# Tuning a minibinder against a bacterial oxidoreductase

The target is an NAD(P)-dependent oxidoreductase from Alphaproteobacteria, possibly just one domain of it. Its site comprises a β-strand, a short helix and the neighboring loops.

Target sequence: MLNIDGGRINDPIAIDPGELAEACAKRGQLVVQFGRPDAYTPAKLSLLNEACRLAPDSLQVRFYGHYQGAFDATMLRHLPEVRDLGVDCLTKILQEEEVGKLPHLKRLIFGVFEFDQPDFLQTIELHKLGSGPIDVRGAI

Starting binder: ELPLYGSDKYYARLEIEYDDGILDVSLILVKRGKVVEAHLREEVDEENPAEVVKRFIKDTIDELKEKVNAS

The two are predicted to dock like this:
Amino acid sequence: MLNIDGGRINDPIAIDPGELAEACAKRGQLVVQFGRPDAYTPAKLSLLNEACRLAPDSLQVRFYGHYQGAFDATMLRHLPEVRDLGVDCLTKILQEEEVGKLPHLKRLIFGVFEFDQPDFLQTIELHKLGSGPIDVRGAI
Amino acid sequence: ELPLYGSDKYYARLEIEYDDGILDVSLILVKRGKVVEAHLREEVDEENPAEVVKRFIKDTIDELKEKVNAS
């Protein structure tokens, strides 16, 4: 049973990809979001990845907060099908270059708090996005 | 919403969408409650859109830093 609040599913305990994709189609768009590192595992993200594949235009995955830790962007390796990604309102991110390695990404919101210099945005290495799926129209 | 609680640190936000050949980019800096932004919207057909984003950030980030730090 999905717990949807204002078009958002917060820290879901379990993910059924078919159920989630059907809910996305019915509502037009949903956001599955995680606010802390203990809310997800590689296995849960792999199930979410299948939902991204089934609902390519109607599902955003979002990682935010992580106020008592960091978002480890290597977890994005379990989400190669994600097309709409939020990595925002974060206090700390590790391995942020992983964002640029996503092969199907077409929408990105990236935001990090409490850093000394904003120049880190140039370190995301978006070159990877440009060398692959972007050549096939709209996969950013 | 914006967690700017008197800190001398930045919040930086980058929003990118590339759909149907249209690139839409917003770069937002926030510091001590002051918000500044730059926006690019253009058709990108021949060039790699990721390279356009990288150039946009390079061309605008210093101006935004000056604006957000001006008080």
């Amino acid at each position: 049973m999905l717990n949807i609040d204002g078009g958002r599913i917060n820290d879901p305990i379990a993910i059924d990809p078919g159920e989630l994709a059907e809910a996305c189609a019915k509502r037009g768009q949903l956001v599955v979001q995680f606010g802390r590192p203990d809310a997800y595992t590689p296995a849960k993200l792999s199930l979410l990845n299948e939902a991204c594949r089934l609902a390519p235009d109607s599902l955003q995955v979002r990682f935010y907060g992580h106020y008592q830790g960091a978002f480890d962007a290597t977890m994005l390796r379990h989400l190669p099908e994600v097309r709409d990604l939020g990595v925002d309102c974060l206090t700390k991110i590790l391995q942020e270059e992983e964002v640029g390695k996503l092969p199907h990404l077409k929408r990105l919101i990236f935001g990090v708090f409490e850093f000394d210099q904003p120049d880190f945005l140039q370190t995301i290495e978006l070159h990877k996005l440009g060398s692959g799926p972007i050549d096939v129209r709209g996969a950013i | 919403e914006l967690p700017l609680y008197g800190s001398d640190k930045y919040y930086a936000r980058l929003e990118i969408e590339y759909d149907d050949g249209i690139l839409d980019v917003s770069l937002i800096l926030v510091k001590r409650g002051k918000v500044v932004e730059a926006h690019l919207r253009e058709e990108v057909d021949e060039e790699n859109p990721a390279e356009v984003v990288k150039r946009f950030i390079k061309d605008t980030i210093d101006e935004l830093k000056e604006k957000v730090n001006a008080s």

The 71-residue binder pairs its first strand with the target's R107–V112 strand and rests its helix near P118–L126. Below, residues numbered above 71 belong to the target, and the rest to the binder. Every structure and outcome here comes from computational prediction, not measurement.

Each design is compared with its parent, the best design so far.

## E1→S

Q: E1, at the binder's tip, has no steady target contact. How does E1→S rate for predicted binding?

A: Beneficial, most likely. S1 only brushes the target's C89 and F113, too little to explain the gain. This design becomes the parent.

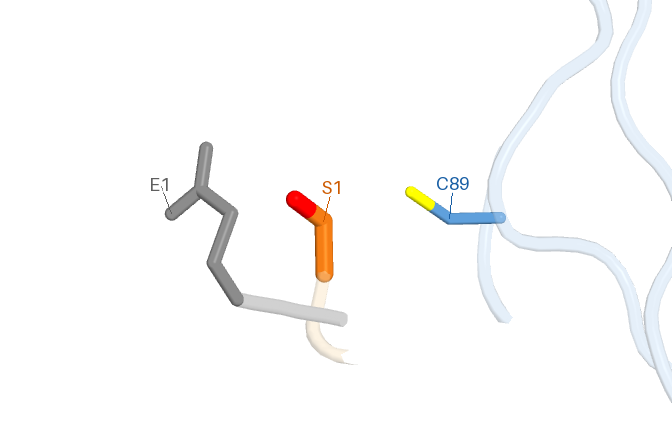
E1→S near target C89, with the old side chain gray, the new one orange and target residues blue. In every panel, a dashed line is a polar contact in that particular model; the description keeps to bonds found in a majority of the models.

## L4→A

Q: Loop residue L4 grazes the target's F113 and E114. Does L4→A impair predicted binding?

A: No, it's preserved. A4 has no steady contact, suggesting that leucine's light touch adds little. The parent stays.

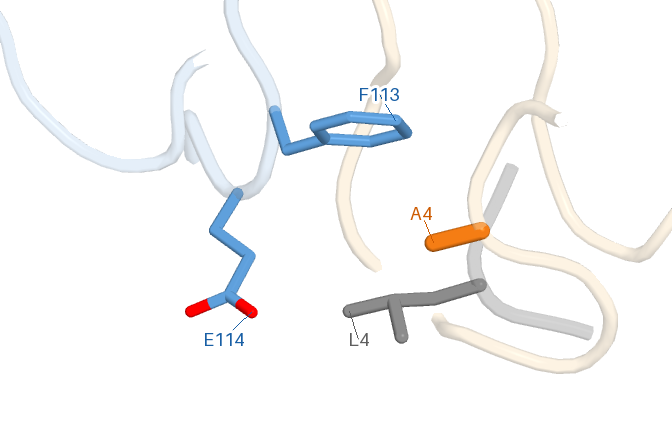
L4→A beside target F113 and E114.

## K9→Q and A50→Y

Q: Loop residue K9 lies against target E114 and F115 and forms a salt bridge with D116. Helix residue A50 touches L126 and K128. Is K9→Q with A50→Y predicted to be affinity-enhancing, affinity-reducing or neutral?

A: Neutral. The binder shifts: Q9 only skims E114, Y50 finds no steady partner, and Y10 and A12 let go of F115. These losses leave the tie unexplained. Neither substitution is kept.

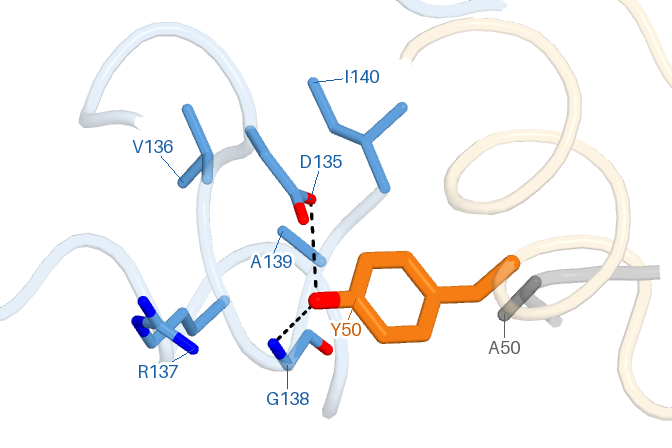
A50→Y with target D135–I140, the old binder overlaid on the new pose.

## K31→Y

Q: K31, on the second strand, has no lasting target contact. Should the K31→Y variant bind less or more avidly than the parent?

A: Less avidly, the prediction says. Y31 makes no steady contact either, so the interface offers no explanation. Lysine stays.

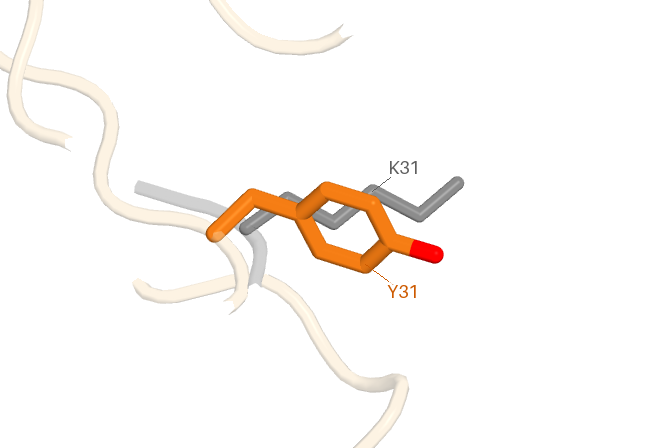
K31→Y, with no target residue close enough to draw.

## Y10→Q

Q: Loop residue Y10 forms backbone hydrogen bonds with target E114 and F115 and lies along F115–P118. Is the binder predicted to be worse after Y10→Q?

A: No, it binds about the same in the model. Q10 only brushes V112–F115, and the K9–D116 salt bridge and K65–Q117 hydrogen bond disappear. New packing of E17 against target R107 may compensate. The parent is unchanged.

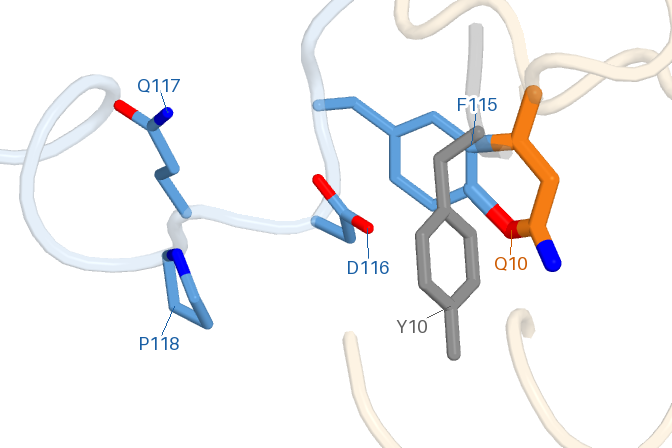
Y10→Q beside target F115–P118.

## S7→G and A50→P

Q: Loop residue S7 has no steady contact, while A50 meets target L126 and K128. How do S7→G and A50→P together rate for predicted binding?

A: Beneficial, most likely. P50 keeps the same partners and G7 has none, but Y5 now rests against F113 and E114 and hydrogen-bonds to the latter. Glycine may let the loop settle, and proline often suits a helix's first turn. Their effects can't be separated, and both enter the parent.

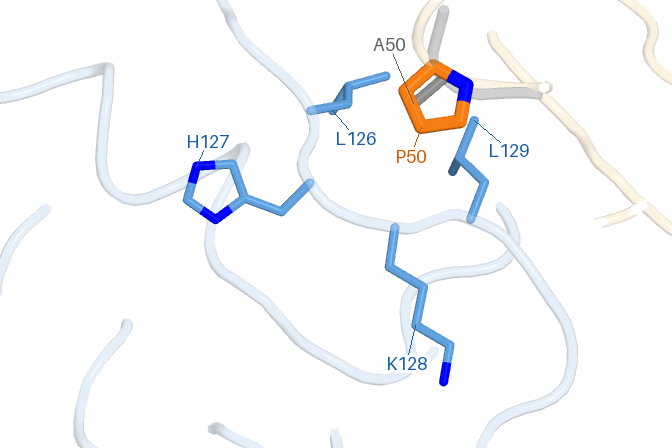
A50→P beside target L126–L129.

## E46→N and P50→I

Q: Loop residue E46 grazes target L129, S131 and I134, and P50 sits against L126 and K128. Do E46→N and P50→I impair predicted binding?

A: Yes, it's impaired. N46 loses touch, and I50 meets L126 and L129. V53 leaves L126, and Y5 leaves E114. Branched isoleucine may suit the start of the helix less well than proline, but either substitution could be responsible. Both are dropped.

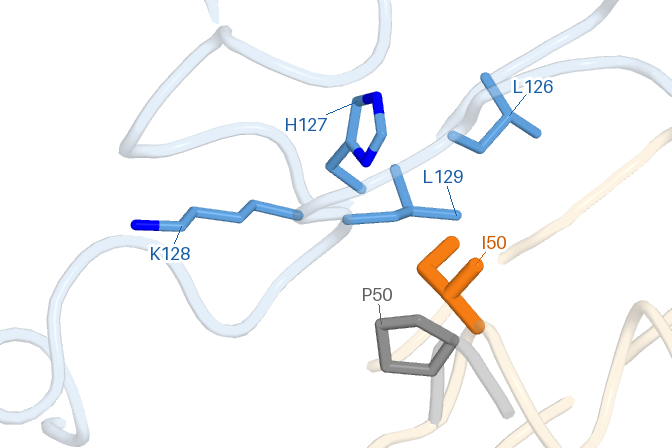
P50→I beside target L126–L129.

## E15→K and K54→R

Q: Strand residue E15 lies against target I109, and helix residue K54 forms a salt bridge with E125. Would E15→K with K54→R be classed as affinity-enhancing, affinity-reducing or neutral?

A: Strongly affinity-reducing, by prediction. K15 still meets I109, but R54 lacks the salt bridge and only skims L126. The Y5–E114 hydrogen bond and Y18–G130 contact also go. The lost bridge may matter, as may placing a positive charge near the target strand bearing R107. Neither substitution is kept.

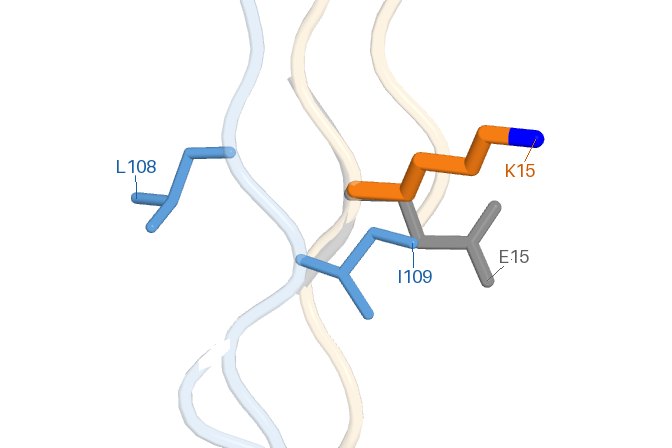
E15→K beside target L108 and I109.

## L29→H

Q: L29, on the second strand, rests against target P118. Should L29→H make the binder hold less or more avidly?

A: Less avidly, in the model. H29 still touches P118, and L27, I61 and L64 gain contacts, but Y5 and K9 lose some along F113–F115. Polar histidine is probably a poorer partner for proline's hydrocarbon ring. Leucine stays.

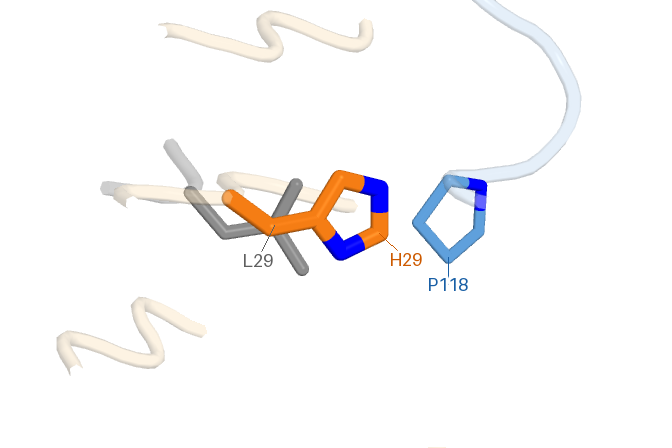
L29→H beside target P118.

## Y11→F

Q: Y11, on the first strand, covers target G111, V112 and F113. Is predicted binding worse after Y11→F?

A: Yes, it's worse. F11 keeps those partners, although Y5 loses E114 while R13 gains I109. The missing hydroxyl may suit this partly polar neighborhood, but no hydrogen bond from it to the target supports that idea. Tyrosine stays.

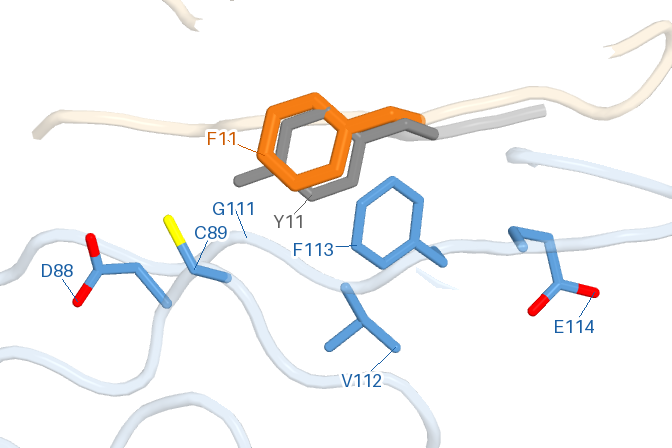
Y11→F with target D88, C89 and G111–E114.

## K9→R and Y11→W

Q: K9 lies along target E114–D116, with a salt bridge to D116, and Y11 covers G111–F113. How does K9→R with Y11→W rate for predicted binding?

A: Very harmful, most likely. R9 keeps the bridge and adds a hydrogen bond to E114's backbone. W11, however, retains only F113, and Y5 loses F113 and E114. Tryptophan's bulk is a plausible cause, though it isn't tested alone. The parent stays.

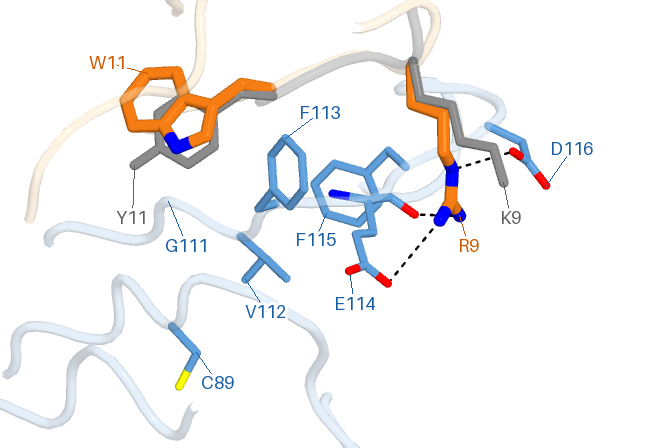
K9→R and Y11→W with target C89 and G111–D116.

## Y10→Q and I16→V

Q: Y10 pairs its backbone with target E114 and F115 and lies along F115–P118. Strand residue I16 pairs with L108's backbone and touches L108 and L129. Do Y10→Q and I16→V impair predicted binding?

A: Not at all; it's enhanced. Q10 rests on F115 and hydrogen-bonds to its backbone. V16 keeps the strand pairing and now meets L126. L27 reaches L121, I61 reaches D119, and K31 hydrogen-bonds to D116's backbone. Y5 loses F113 and E114, so those contacts appear dispensable.

The smaller side chains may let the binder seat more closely. Y10→Q alone was neutral in an earlier parent, which hints at a role for valine without isolating it. Both are carried forward.

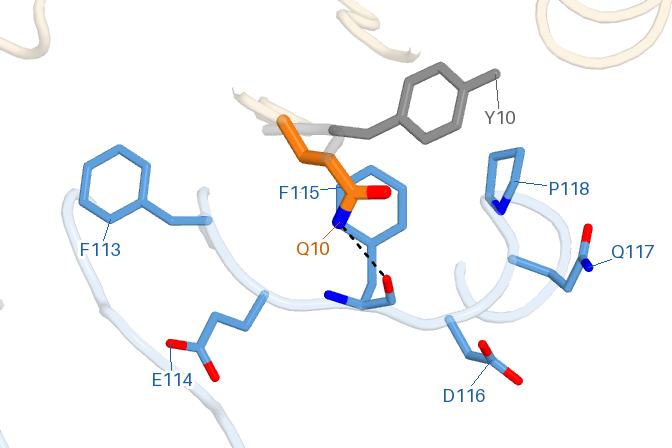
Y10→Q beside target F113–P118.

## E51→K

Q: Helix residue E51 has no steady target contact. Is E51→K predicted to be affinity-enhancing, affinity-reducing or neutral?

A: Neutral. K51 also stays clear of the target, which probably explains why reversing the charge matters little. Nearby, V53 gains L126 and K54 bridges to E125, while P50 loses H127. The parent stands.

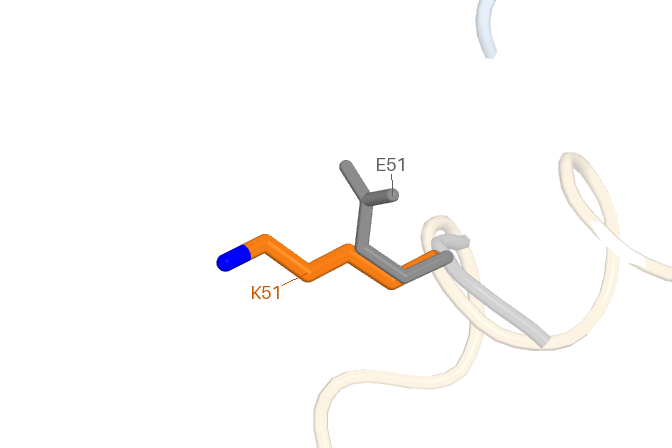
E51→K, with no target residue near enough to show.

## L4→A and V30→A

Q: In this parent L4 has no steady contact, and V30, on the second strand, grazes target F115. With L4→A and V30→A, should the variant bind less or more avidly?

A: About equally avidly, by prediction. A4 remains clear of the target, A30 still grazes F115, and P50 trades H127 for K128. Both side chains seem peripheral to the interface. Neither substitution is adopted.

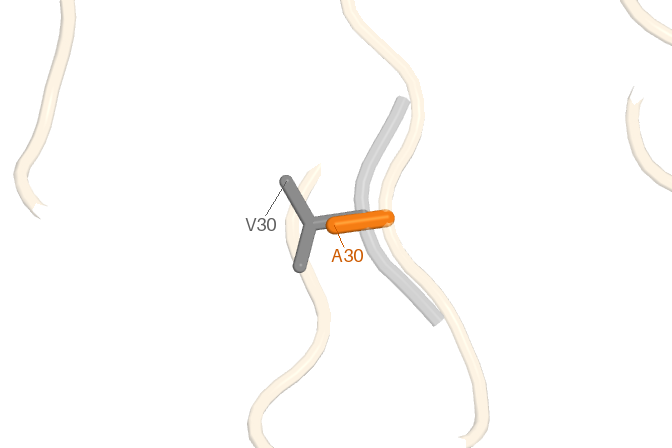
V30→A, with no target residue within drawing range.

## L4→A in the current parent

Q: L4 still has no lasting target contact. Is the binder expected to be worse after L4→A alone?

A: No, predicted binding is about the same. A4 finds no partner. V53 gains L126, while Y11 loses G111 and P50 loses H127 and L129. Position 4 again seems to contribute little, and the parent stays.

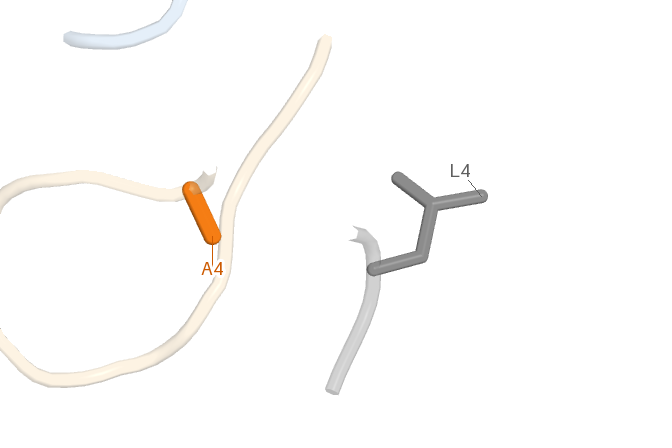
L4→A, with the old binder overlaid on the new pose and no target residue close enough to draw.

## V16→M and I57→P

Q: V16 pairs with target L108's backbone and touches L126, while helix residue I57 rests against L121. How do V16→M and I57→P rate for predicted binding?

A: Very harmful, most likely. M16 keeps the pairing and spreads across L105–L108 and L126, but P57 has no steady contact. The binder shifts, losing the Q10–F115 and K31–D116 hydrogen bonds and the P50–L126 contact. Proline lacks the backbone NH needed mid-helix, making it a likely cause, though methionine may also crowd the interface. Both are dropped.

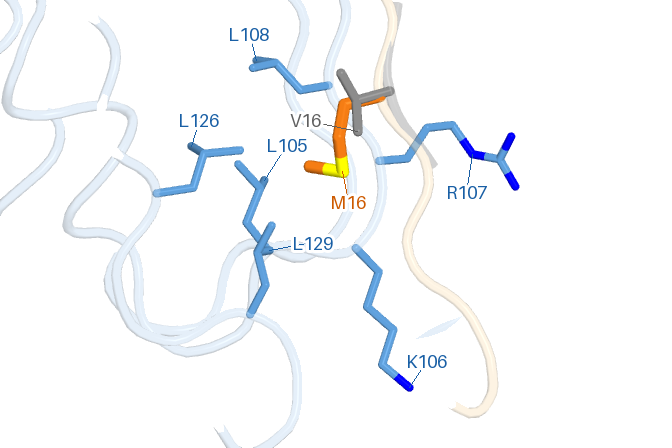
V16→M with target L105–L108, L126 and L129.

## The best design

The best design carries E1→S, S7→G, Y10→Q, I16→V and A50→P. Its predicted binding is far better than the starting binder's, and its interface is modelled with confidence.

Final binder: SLPLYGGDKQYARLEVEYDDGILDVSLILVKRGKVVEAHLREEVDEENPPEVVKRFIKDTIDELKEKVNAS

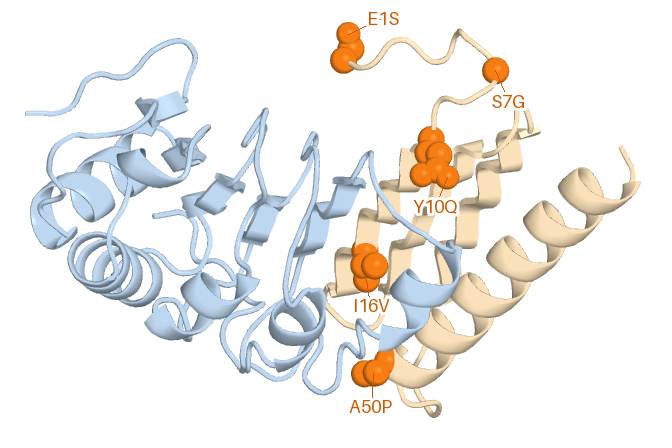
The final complex, with the target pale blue, the binder pale orange and substituted side chains as orange spheres.

## What this target wants

The predictions favor an intact strand pairing, with binder A12, L14, V16 and Y18 hydrogen-bonded through their backbones to target V112, F110, L108 and K106. Along this stretch they favor tyrosine at 11 over G111–F113 and compact valine at 16, in company with glutamine at 10.

They also favor nonpolar side chains facing the target's helix and following loop: L29, I61 and L64 at P118, L27 and I57 at L121, and P49 and P50 at L126–L129. Polar contacts complete the modelled interface, with R13 bridging to D88, K65 bridging to D119, and K31 bonding to D116's backbone.

Positions 4, 30 and 51 tolerate the substitutions tried. The predictions disfavor phenylalanine at 11, histidine at 29 and tyrosine at 31. Tryptophan at 11, mid-helix proline at 57 with methionine at 16, E15→K with K54→R, and E46→N with P50→I are also best avoided, though that evidence comes only from paired substitutions.